# Mutating a nanobody against a bacterial YjbQ family protein

The target was a bacterial YjbQ family protein: MEVVRLKSSKKIELIEITAKVFEFTRNYPEAKAVLIYVPHTTAGVLINENADPDVKRDLEAYLEQAVPKLPFRHLEGNSPAHVLSSLIGVSLSIPLEKGKPVLGTWQGIYFAEFDGPRERKVYLTVL

The starting nanobody, numbered sequentially rather than by an antibody scheme: EVQLVESGGGVVQPGGSLRLSCAASGFTDVLYYMYWYRQAAGIERELIASINFGDLIQYVDSVKGRFTISRDNSENTMYLQMNSLRAEDTGLYYCTAKIFSSDSSIITSNEFYWGQGTLVTVSS

Here is the predicted structure of the unmutated complex.
């Protein structure tokens, strides 16, 4: 199992980890899939277009406003981050061929910060 | 500071060939992704090719089989070999890069950098 460490600089931030996933999986040419797991309740992981920076910018802008203002009771005050973590999800499974993730055209793997800035972890393992 | 410098553009007849270069400098990370975009007059820029870590190469359908992307990591240079050029390939060609700014094994940001562009004109 590999631990990828990240440091976010904004409240809402998508940080591409595709390169780190490929670096890890190339060591396992016989593995069938990679599991990517975010062990946090205020962050997540997703796949989206990585080639046009405006896609990332638009996603971040939407996520900043996606959670309605409700009378949240959580004393820490970060209930929107918990909501986003639940909606986006904290894991991905991606098929591998000869140690390479089978990604479609322009697909990238993003760690999603919802309560930054923070130090975060992502677990990578092969199946 | 990160710098990307394109070269190799010019005027060529239909069916001709050009080889574009993109030299990258001013970064401290060992891993990056590189892309080619093009922009014709009055049109939004179009991503046409990429070379990612592990030499994963992707093209849009309109250039597949005619264009070949490659890179020389020892010179931090990406290339685009363009063959069988057509009039619709005319435009300003940009290279771009993503460089992971990290300290040891910590990922801190993903920055997207642009070159100035090199002009390709395909005309008879």
């Amino acid at each position: 199992m590999e631990v990828v460490r990240l440091k976010s600089s904004k409240k809402i931030e998508l940080i591409e980890i595709t390169a780190k996933v490929f670096e890890f999986t190339r060591n396992y040419p016989e593995a069938k899939a990679v599991l990517i797991y975010v062990p946090h309740t205020t962050a997540g992981v997703l796949i989206n277009e990585n080639a046009d920076p405006d896609v990332k910018r638009d996603l971040e802008a939407y996520l900043e406003q996606a959670v309605p203002k409700l009378p949240f009771r959580h004393l820490e005050g970060n209930s929107p981050a918990h909501v986003l973590s639940s909606l986006i999800g904290v894991s991905l499974s991606i098929p591998l061929e000869k140690g390479k993730p089978v990604l479609g055209t322009w697909q990238g793997i993003y760690f999603a910060e919802f309560d930054g800035p923070r130090e975060r972890k992502v677990y990578l393992t092969v199946l | 500071e990160v710098q990307l410098v394109e070269s190799g553009g010019g005027v060529v007849q239909p069916g001709g060939s050009l080889r574009l270069s993109c030299a990258a400098s001013g970064f401290t990370d060992v891993l990056y992704y590189m892309y080619w975009y093009r922009q014709a007059a009055g049109i939004e820029r179009e991503l046409i090719a990429s070379i990612n870590f592990g030499d994963l190469i992707q093209y849009v359908d309109s250039v597949k089989g005619r264009f070949t992307i490659s890179r020389d990591n020892s010179e931090n240079t990406m290339y685009l070999q363009m063959n069988s050029l057509r009039a619709e390939d005319t435009g300003l060609y940009y290279c771009t890069a993503k460089i992971f700014s990290s300290d040891s094994s910590i990922i801190t940001s993903n920055e997207f950098y642009w070159g100035q562009g090199t002009l390709v004109t395909v005309s008879s």

Every structure and outcome here was computed, and none was confirmed by experiment.

## Q58K and I106T

The first variant changed two binder residues. In CDR2, Q58 hydrogen-bonded to the backbone of the target's G104 and W106 and rested against T105 and W106. In CDR3, I106 lay along the target's R5, L6 and K7.

With Q58K and I106T, predicted binding deteriorated, so the starting sequence remained the working design. The variant could not be placed reliably on the target. Lysine may have failed to replace glutamine's hydrogen bonds, or threonine may have offered too little nonpolar surface, but the effects could not be separated.

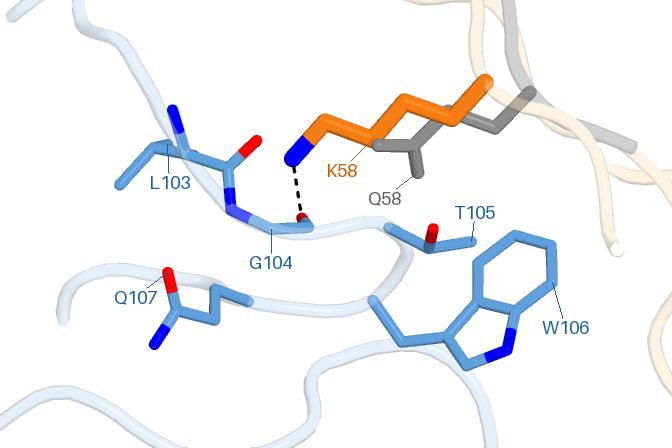
Q58K, with the old side chain in gray, the new one in orange, and target residues L103 to Q107 in blue. Only one of the repeated predictions is pictured each time, with dashes for its possible hydrogen bonds; the description keeps to bonds found in a majority of the models.

## F100Y and F112W

Two CDR3 phenylalanines became larger aromatics. F100 had leaned on the target's E16 and A19, and F112 on its A51 and P53.

The binder with F100Y and F112W was expected to bind more avidly, and it became the working design. Y100 now met the target's A19 and K20, while W112 kept A51 and P53. The binder's N110 lost touch with target I15. Tryptophan's broader ring may have covered the alanine and proline more fully, though this variant alone could not assign the credit.

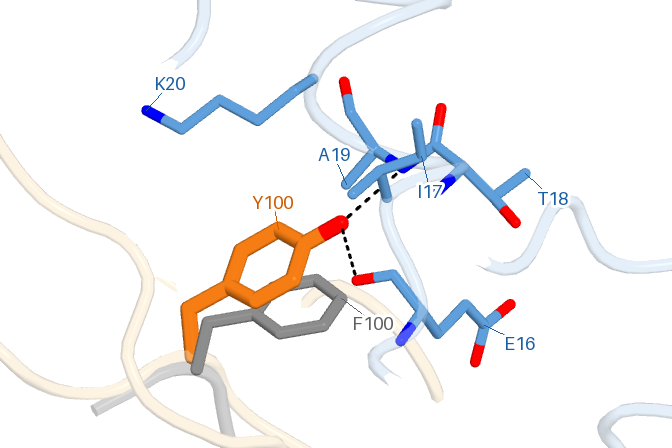
F100Y beside target residues E16 to K20.

## S102F and S109G

Both of these CDR3 serines sat at the margin of the interface. S102 had no consistent partner, and S109 only grazed the target's E13.

Predicted engagement of the target intensified, and both mutations were carried forward. F102 also lacked a consistent partner at this stage, and G109 just brushed target I15. Elsewhere, the binder's D103 gained a salt bridge to target K7, while its Y33 lost packing against target E16 and A19 and a hydrogen bond to the A19 backbone. The mutated residues' own contacts did not explain the gain, although the loop may have settled differently.

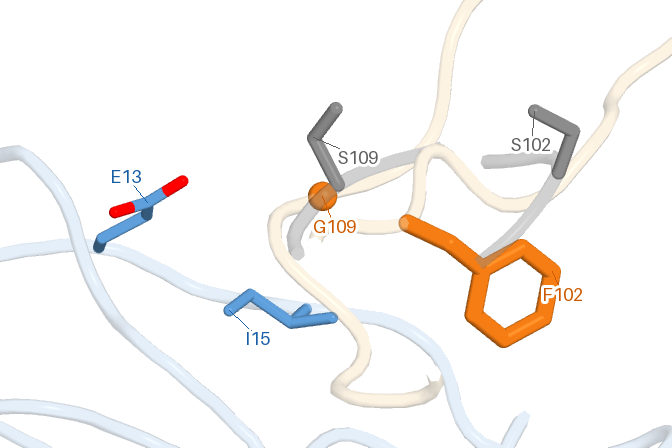
S109G and S102F, shown with target residues E13 and I15.

## Q58N

This mutation shortened the binder's Q58 by one carbon while keeping its amide. The glutamine had reached the backbone of target G104 and W106 and lain against T105 and W106.

The Q58N variant was predicted to bind about as well as the working design, which kept its glutamine. N58 preserved the packing and hydrogen-bonded to target T105 instead, and the binder's F53 picked up contact with target A19. The shorter amide apparently made up for the lost backbone bonds by finding another polar partner.

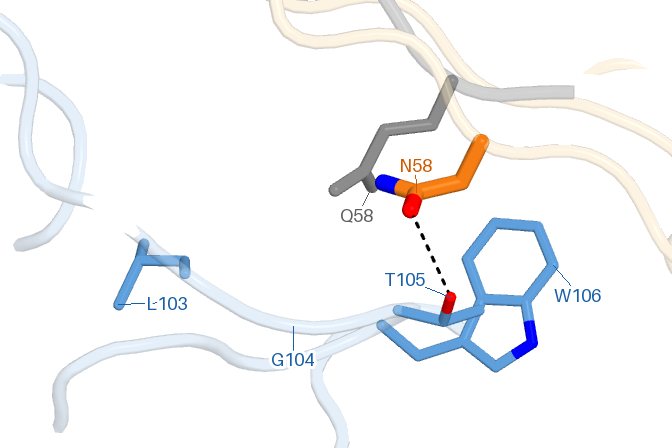
Q58N next to target residues L103, G104, T105 and W106.

## Y35H

In CDR1, Y35 hydrogen-bonded to the backbone of the target's N50 and pressed against A51. Histidine put a smaller ring in its place.

The Y35H variant probably bound less strongly, according to the prediction, and was set aside. H35 made only glancing contact with target N50. The binder also lost the hydrogen bond from its K98 to that residue's backbone, along with the salt bridge from its D103 to target K7. Histidine was likely too short to span the gap that tyrosine's ring and hydroxyl had bridged.

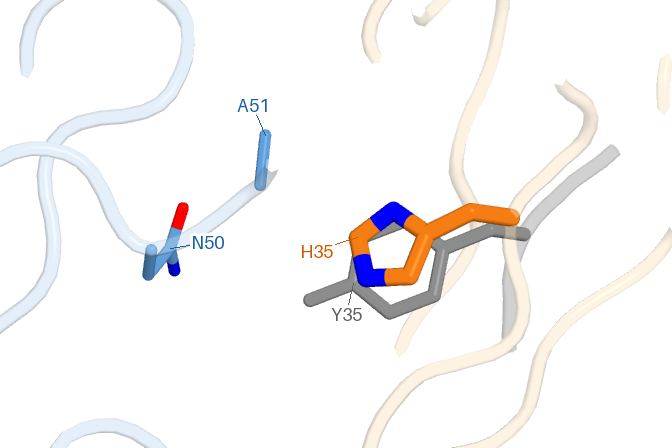
Y35H with target residues N50 and A51.

## Y33F and G109P

The binder's Y33, in CDR1, sat against target T18 and hydrogen-bonded to N50. Its G109 lightly touched target I15. This variant removed the tyrosine's hydroxyl and swapped the glycine for proline.

It bound far worse in the prediction, and neither mutation was kept. No dependable binding arrangement emerged. Phenylalanine cannot make the hydroxyl's hydrogen bond, and proline restricts a backbone that glycine leaves flexible, so either or both could have been responsible.

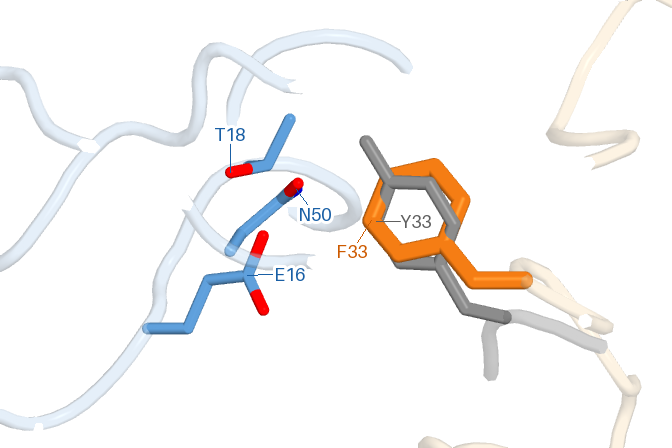
Y33F among target residues E16, T18 and N50.

## I107L

The backbone of I107, in CDR3, paired with the target's strand through hydrogen bonds to R5 and K7, and the residue packed against target L6 and K20. Leucine has the same size but branches farther from the backbone.

With I107L, computed binding improved, and the mutation joined the working design. L107 kept the strand pairing and the L6 contact, and reached target I15 and I17 in place of K20. Meanwhile, the binder's Y100 lost contact with target K20, and its N110 lost its packing and hydrogen bond with target E16. Leucine's shape plausibly suited this hydrophobic patch well enough to outweigh those losses.

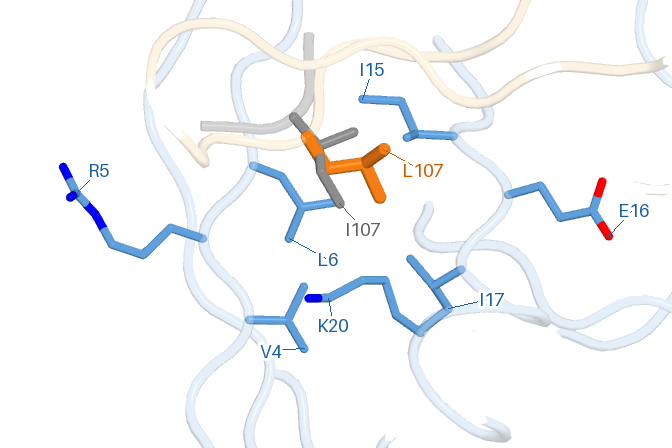
I107L with target residues V4, R5, L6, I15, E16, I17 and K20.

## V30D

V30, in the binder's CDR1, made no lasting contact with the target. Aspartate introduced a negative charge there.

The binder with V30D was expected to bind about as avidly as the working design, and valine stayed. D30 found no lasting partner either, which suggested that the position lay too far from the target for this change to matter.

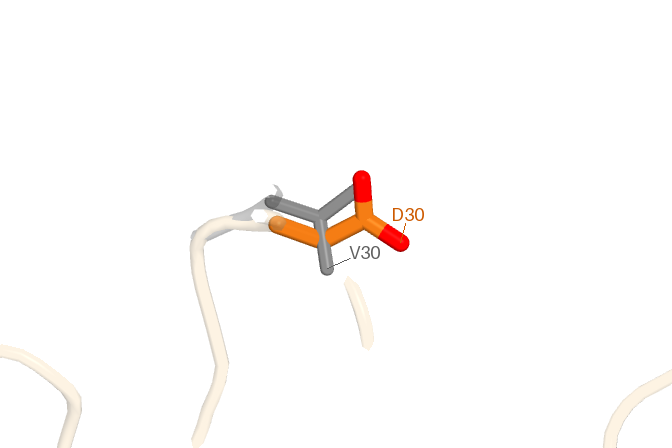
V30D, with no target residue near enough to be drawn.

## T108I

The binder's T108, in CDR3, skimmed the target's K7, E13 and I15. Isoleucine made it larger and nonpolar.

Modelled engagement persisted essentially unchanged, and the mutation was not adopted. I108 only brushed target K7 and E13. The added hydrophobic surface seemingly had little to bury itself against.

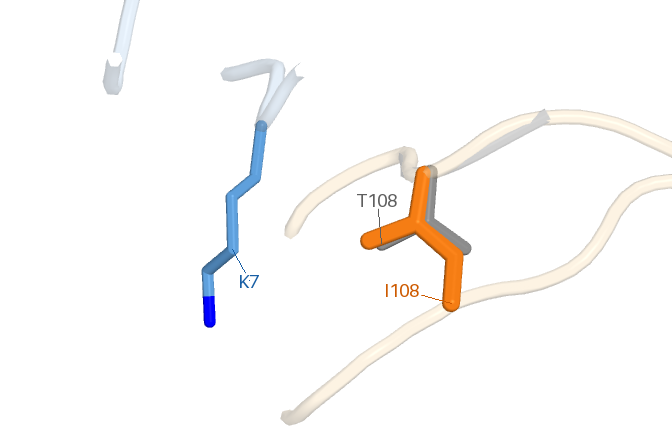
T108I near target residue K7.

## I106K and W112Y

The binder's I106 lay across target R5, L6 and K7, and its W112 covered target A51 and P53. This variant gave the first position a positive charge and the second a smaller aromatic ring.

It was predicted to bind far less tightly than the working design and was dropped. Its position on the target was too uncertain to read contacts from. Lysine may have been repelled by the target's R5 and K7, and tyrosine may have covered less surface, but neither mutation was tried alone.

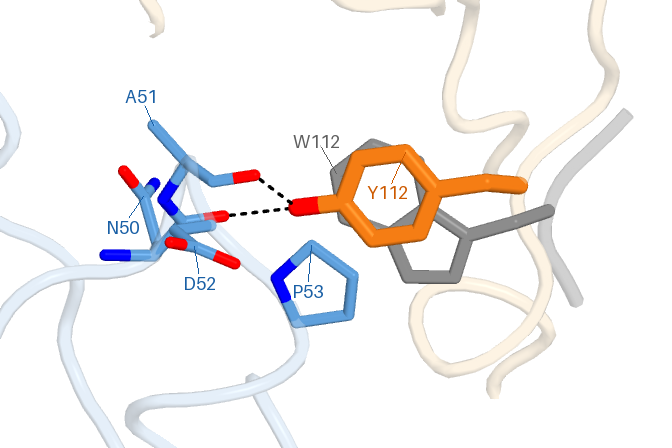
W112Y beside target residues N50, A51, D52 and P53.

## L107D

Aspartate next replaced the binder's L107, which paired with the backbone of target R5 and K7 and nestled among L6, I15 and I17.

The L107D variant was computed to bind much less strongly, so leucine remained. The prediction yielded no trustworthy complex. A likely reason was the cost of stripping water from a charged group to place it among hydrophobic side chains.

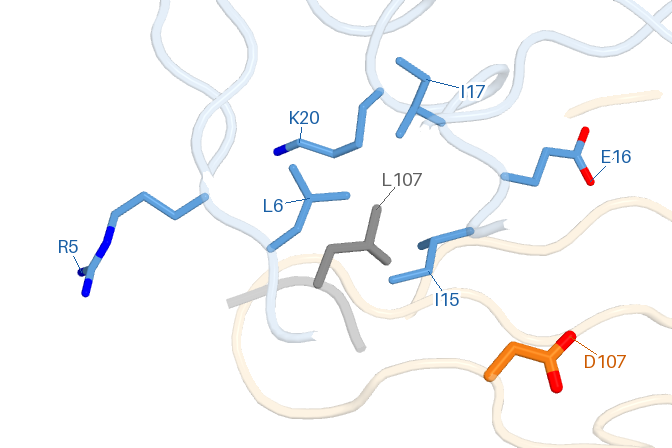
L107D laid onto the earlier design's pose, with target residues R5, L6, I15, E16, I17 and K20.

## W112F

This mutation returned the binder's W112, which rested on target A51 and P53, to its original phenylalanine.

The W112F variant bound worse, by prediction, and tryptophan was retained. F112 held on to P53 but not A51. The binder's L56 also lost contact with target L103, while its F53 gained contact with target A19. This reversal isolated one half of the earlier F100Y and F112W pair, indicating that tryptophan helped in the working design, probably through its wider ring.

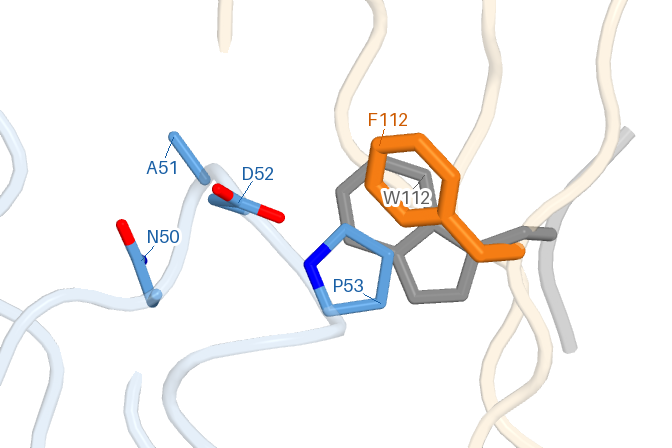
W112F with target residues N50 to P53.

## L107K and G109N

The binder's L107 sat against target L6, I15 and I17 while bonding to the strand backbone, and its G109 made faint contact with target I15. They became lysine and asparagine, respectively.

Predicted binding deteriorated sharply, and the working design stood. The variant had no reliable placement. A charge in the hydrophobic patch would fit both this result and that of L107D, although losing glycine's flexibility could also have contributed.

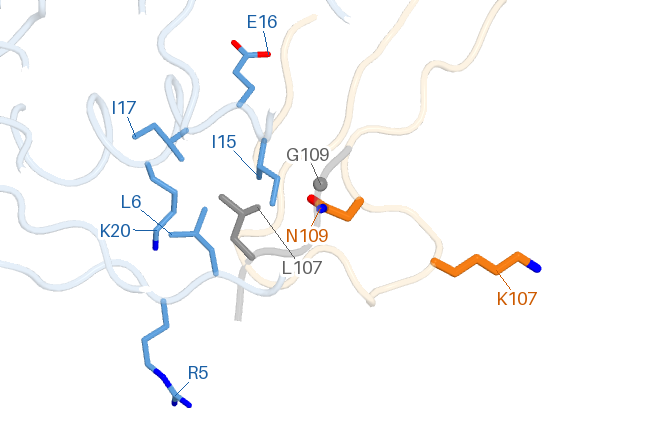
L107K and G109N laid onto the earlier design's pose, with target residues R5, L6, I15, E16, I17 and K20.

## Q58W

A bulky aromatic ring replaced the binder's Q58, which hydrogen-bonded to the backbone of target G104 and W106 and packed against T105 and W106.

The binder with Q58W was expected to bind far less avidly and was discarded. W58 kept the packing but lost the hydrogen bonds. CDR1 contacts shifted too: L31 left target A19 and K20, Y33 left target T18, and Y32 gained contact with target A19 and a hydrogen bond to E23. The binder's F53 also reached A19. Taken with Q58N, this suggested that the target loop favored a compact hydrogen-bonding partner, and that extra bulk disturbed the fit elsewhere.

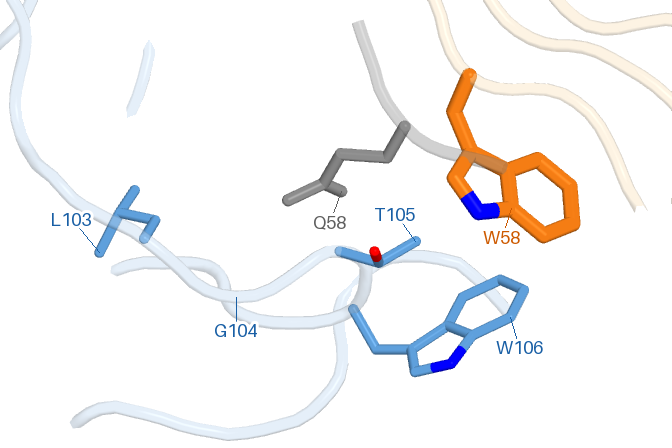
Q58W alongside target residues L103 to W106.

## N110T

By this point, the binder's N110 in CDR3 made only slight contact with target E16. It was changed to threonine.

Predicted engagement intensified, and N110T was carried forward. T110 touched E16 just as lightly, so the contacts did not explain the gain. Threonine's preference for an extended backbone might have steadied the loop.

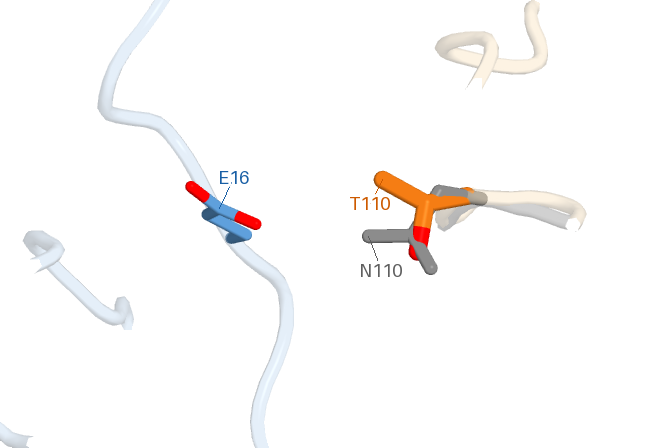
N110T near target residue E16.

## The design with F100Y, S102F, I107L, S109G, N110T and F112W

The best design overall carried these six mutations, all in CDR3. It was predicted to bind far better than the starting nanobody, with a confidently modelled interface.

Its sequence: EVQLVESGGGVVQPGGSLRLSCAASGFTDVLYYMYWYRQAAGIERELIASINFGDLIQYVDSVKGRFTISRDNSENTMYLQMNSLRAEDTGLYYCTAKIYSFDSSILTGTEWYWGQGTLVTVSS

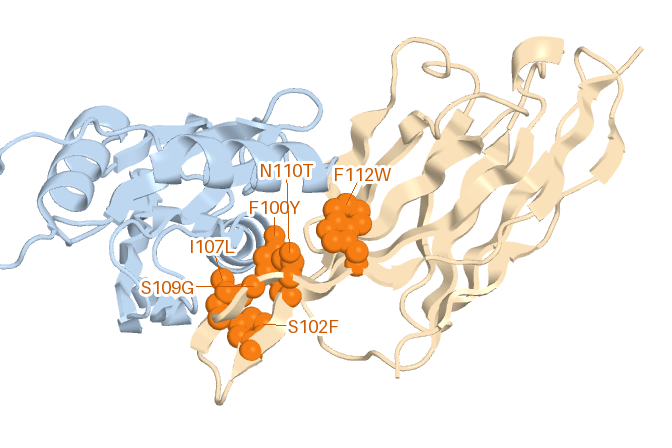
The whole final complex, with the target in pale blue, the binder in pale orange, and side chains that differ from the start as orange spheres.

## What this target wants from a binder

Along the target's R5 to K7 strand, the predictions favored backbone pairing backed by hydrophobic side chains. Binder position 107 did best with leucine, which reached target L6, I15 and I17. Beside it, the binder's I106 lay along the strand, and its D103 formed a salt bridge with target K7.

Around the target's N50 to P53, they favored aromatics with enough reach: tyrosine over histidine at binder position 35, and tryptophan over phenylalanine at 112. At the target's L103 to W106 loop, an amide suited binder position 58, with glutamine and asparagine about equal. In the final model, the binder's K98 and Y100 also engaged target E16, and its Y33 hydrogen-bonded to target N50, though their individual contributions were not isolated.

The predictions argued against aspartate at binder position 107 and tryptophan at 58. Lysine at 58, 106 or 107 and proline at 109 were also suspect, but each appeared only alongside another mutation. Peripheral positions were harder to call: mutations at 30 and 108 made little predicted difference, whereas threonine at 110 and the pairing of F102 with G109 were favored despite sparse direct contact.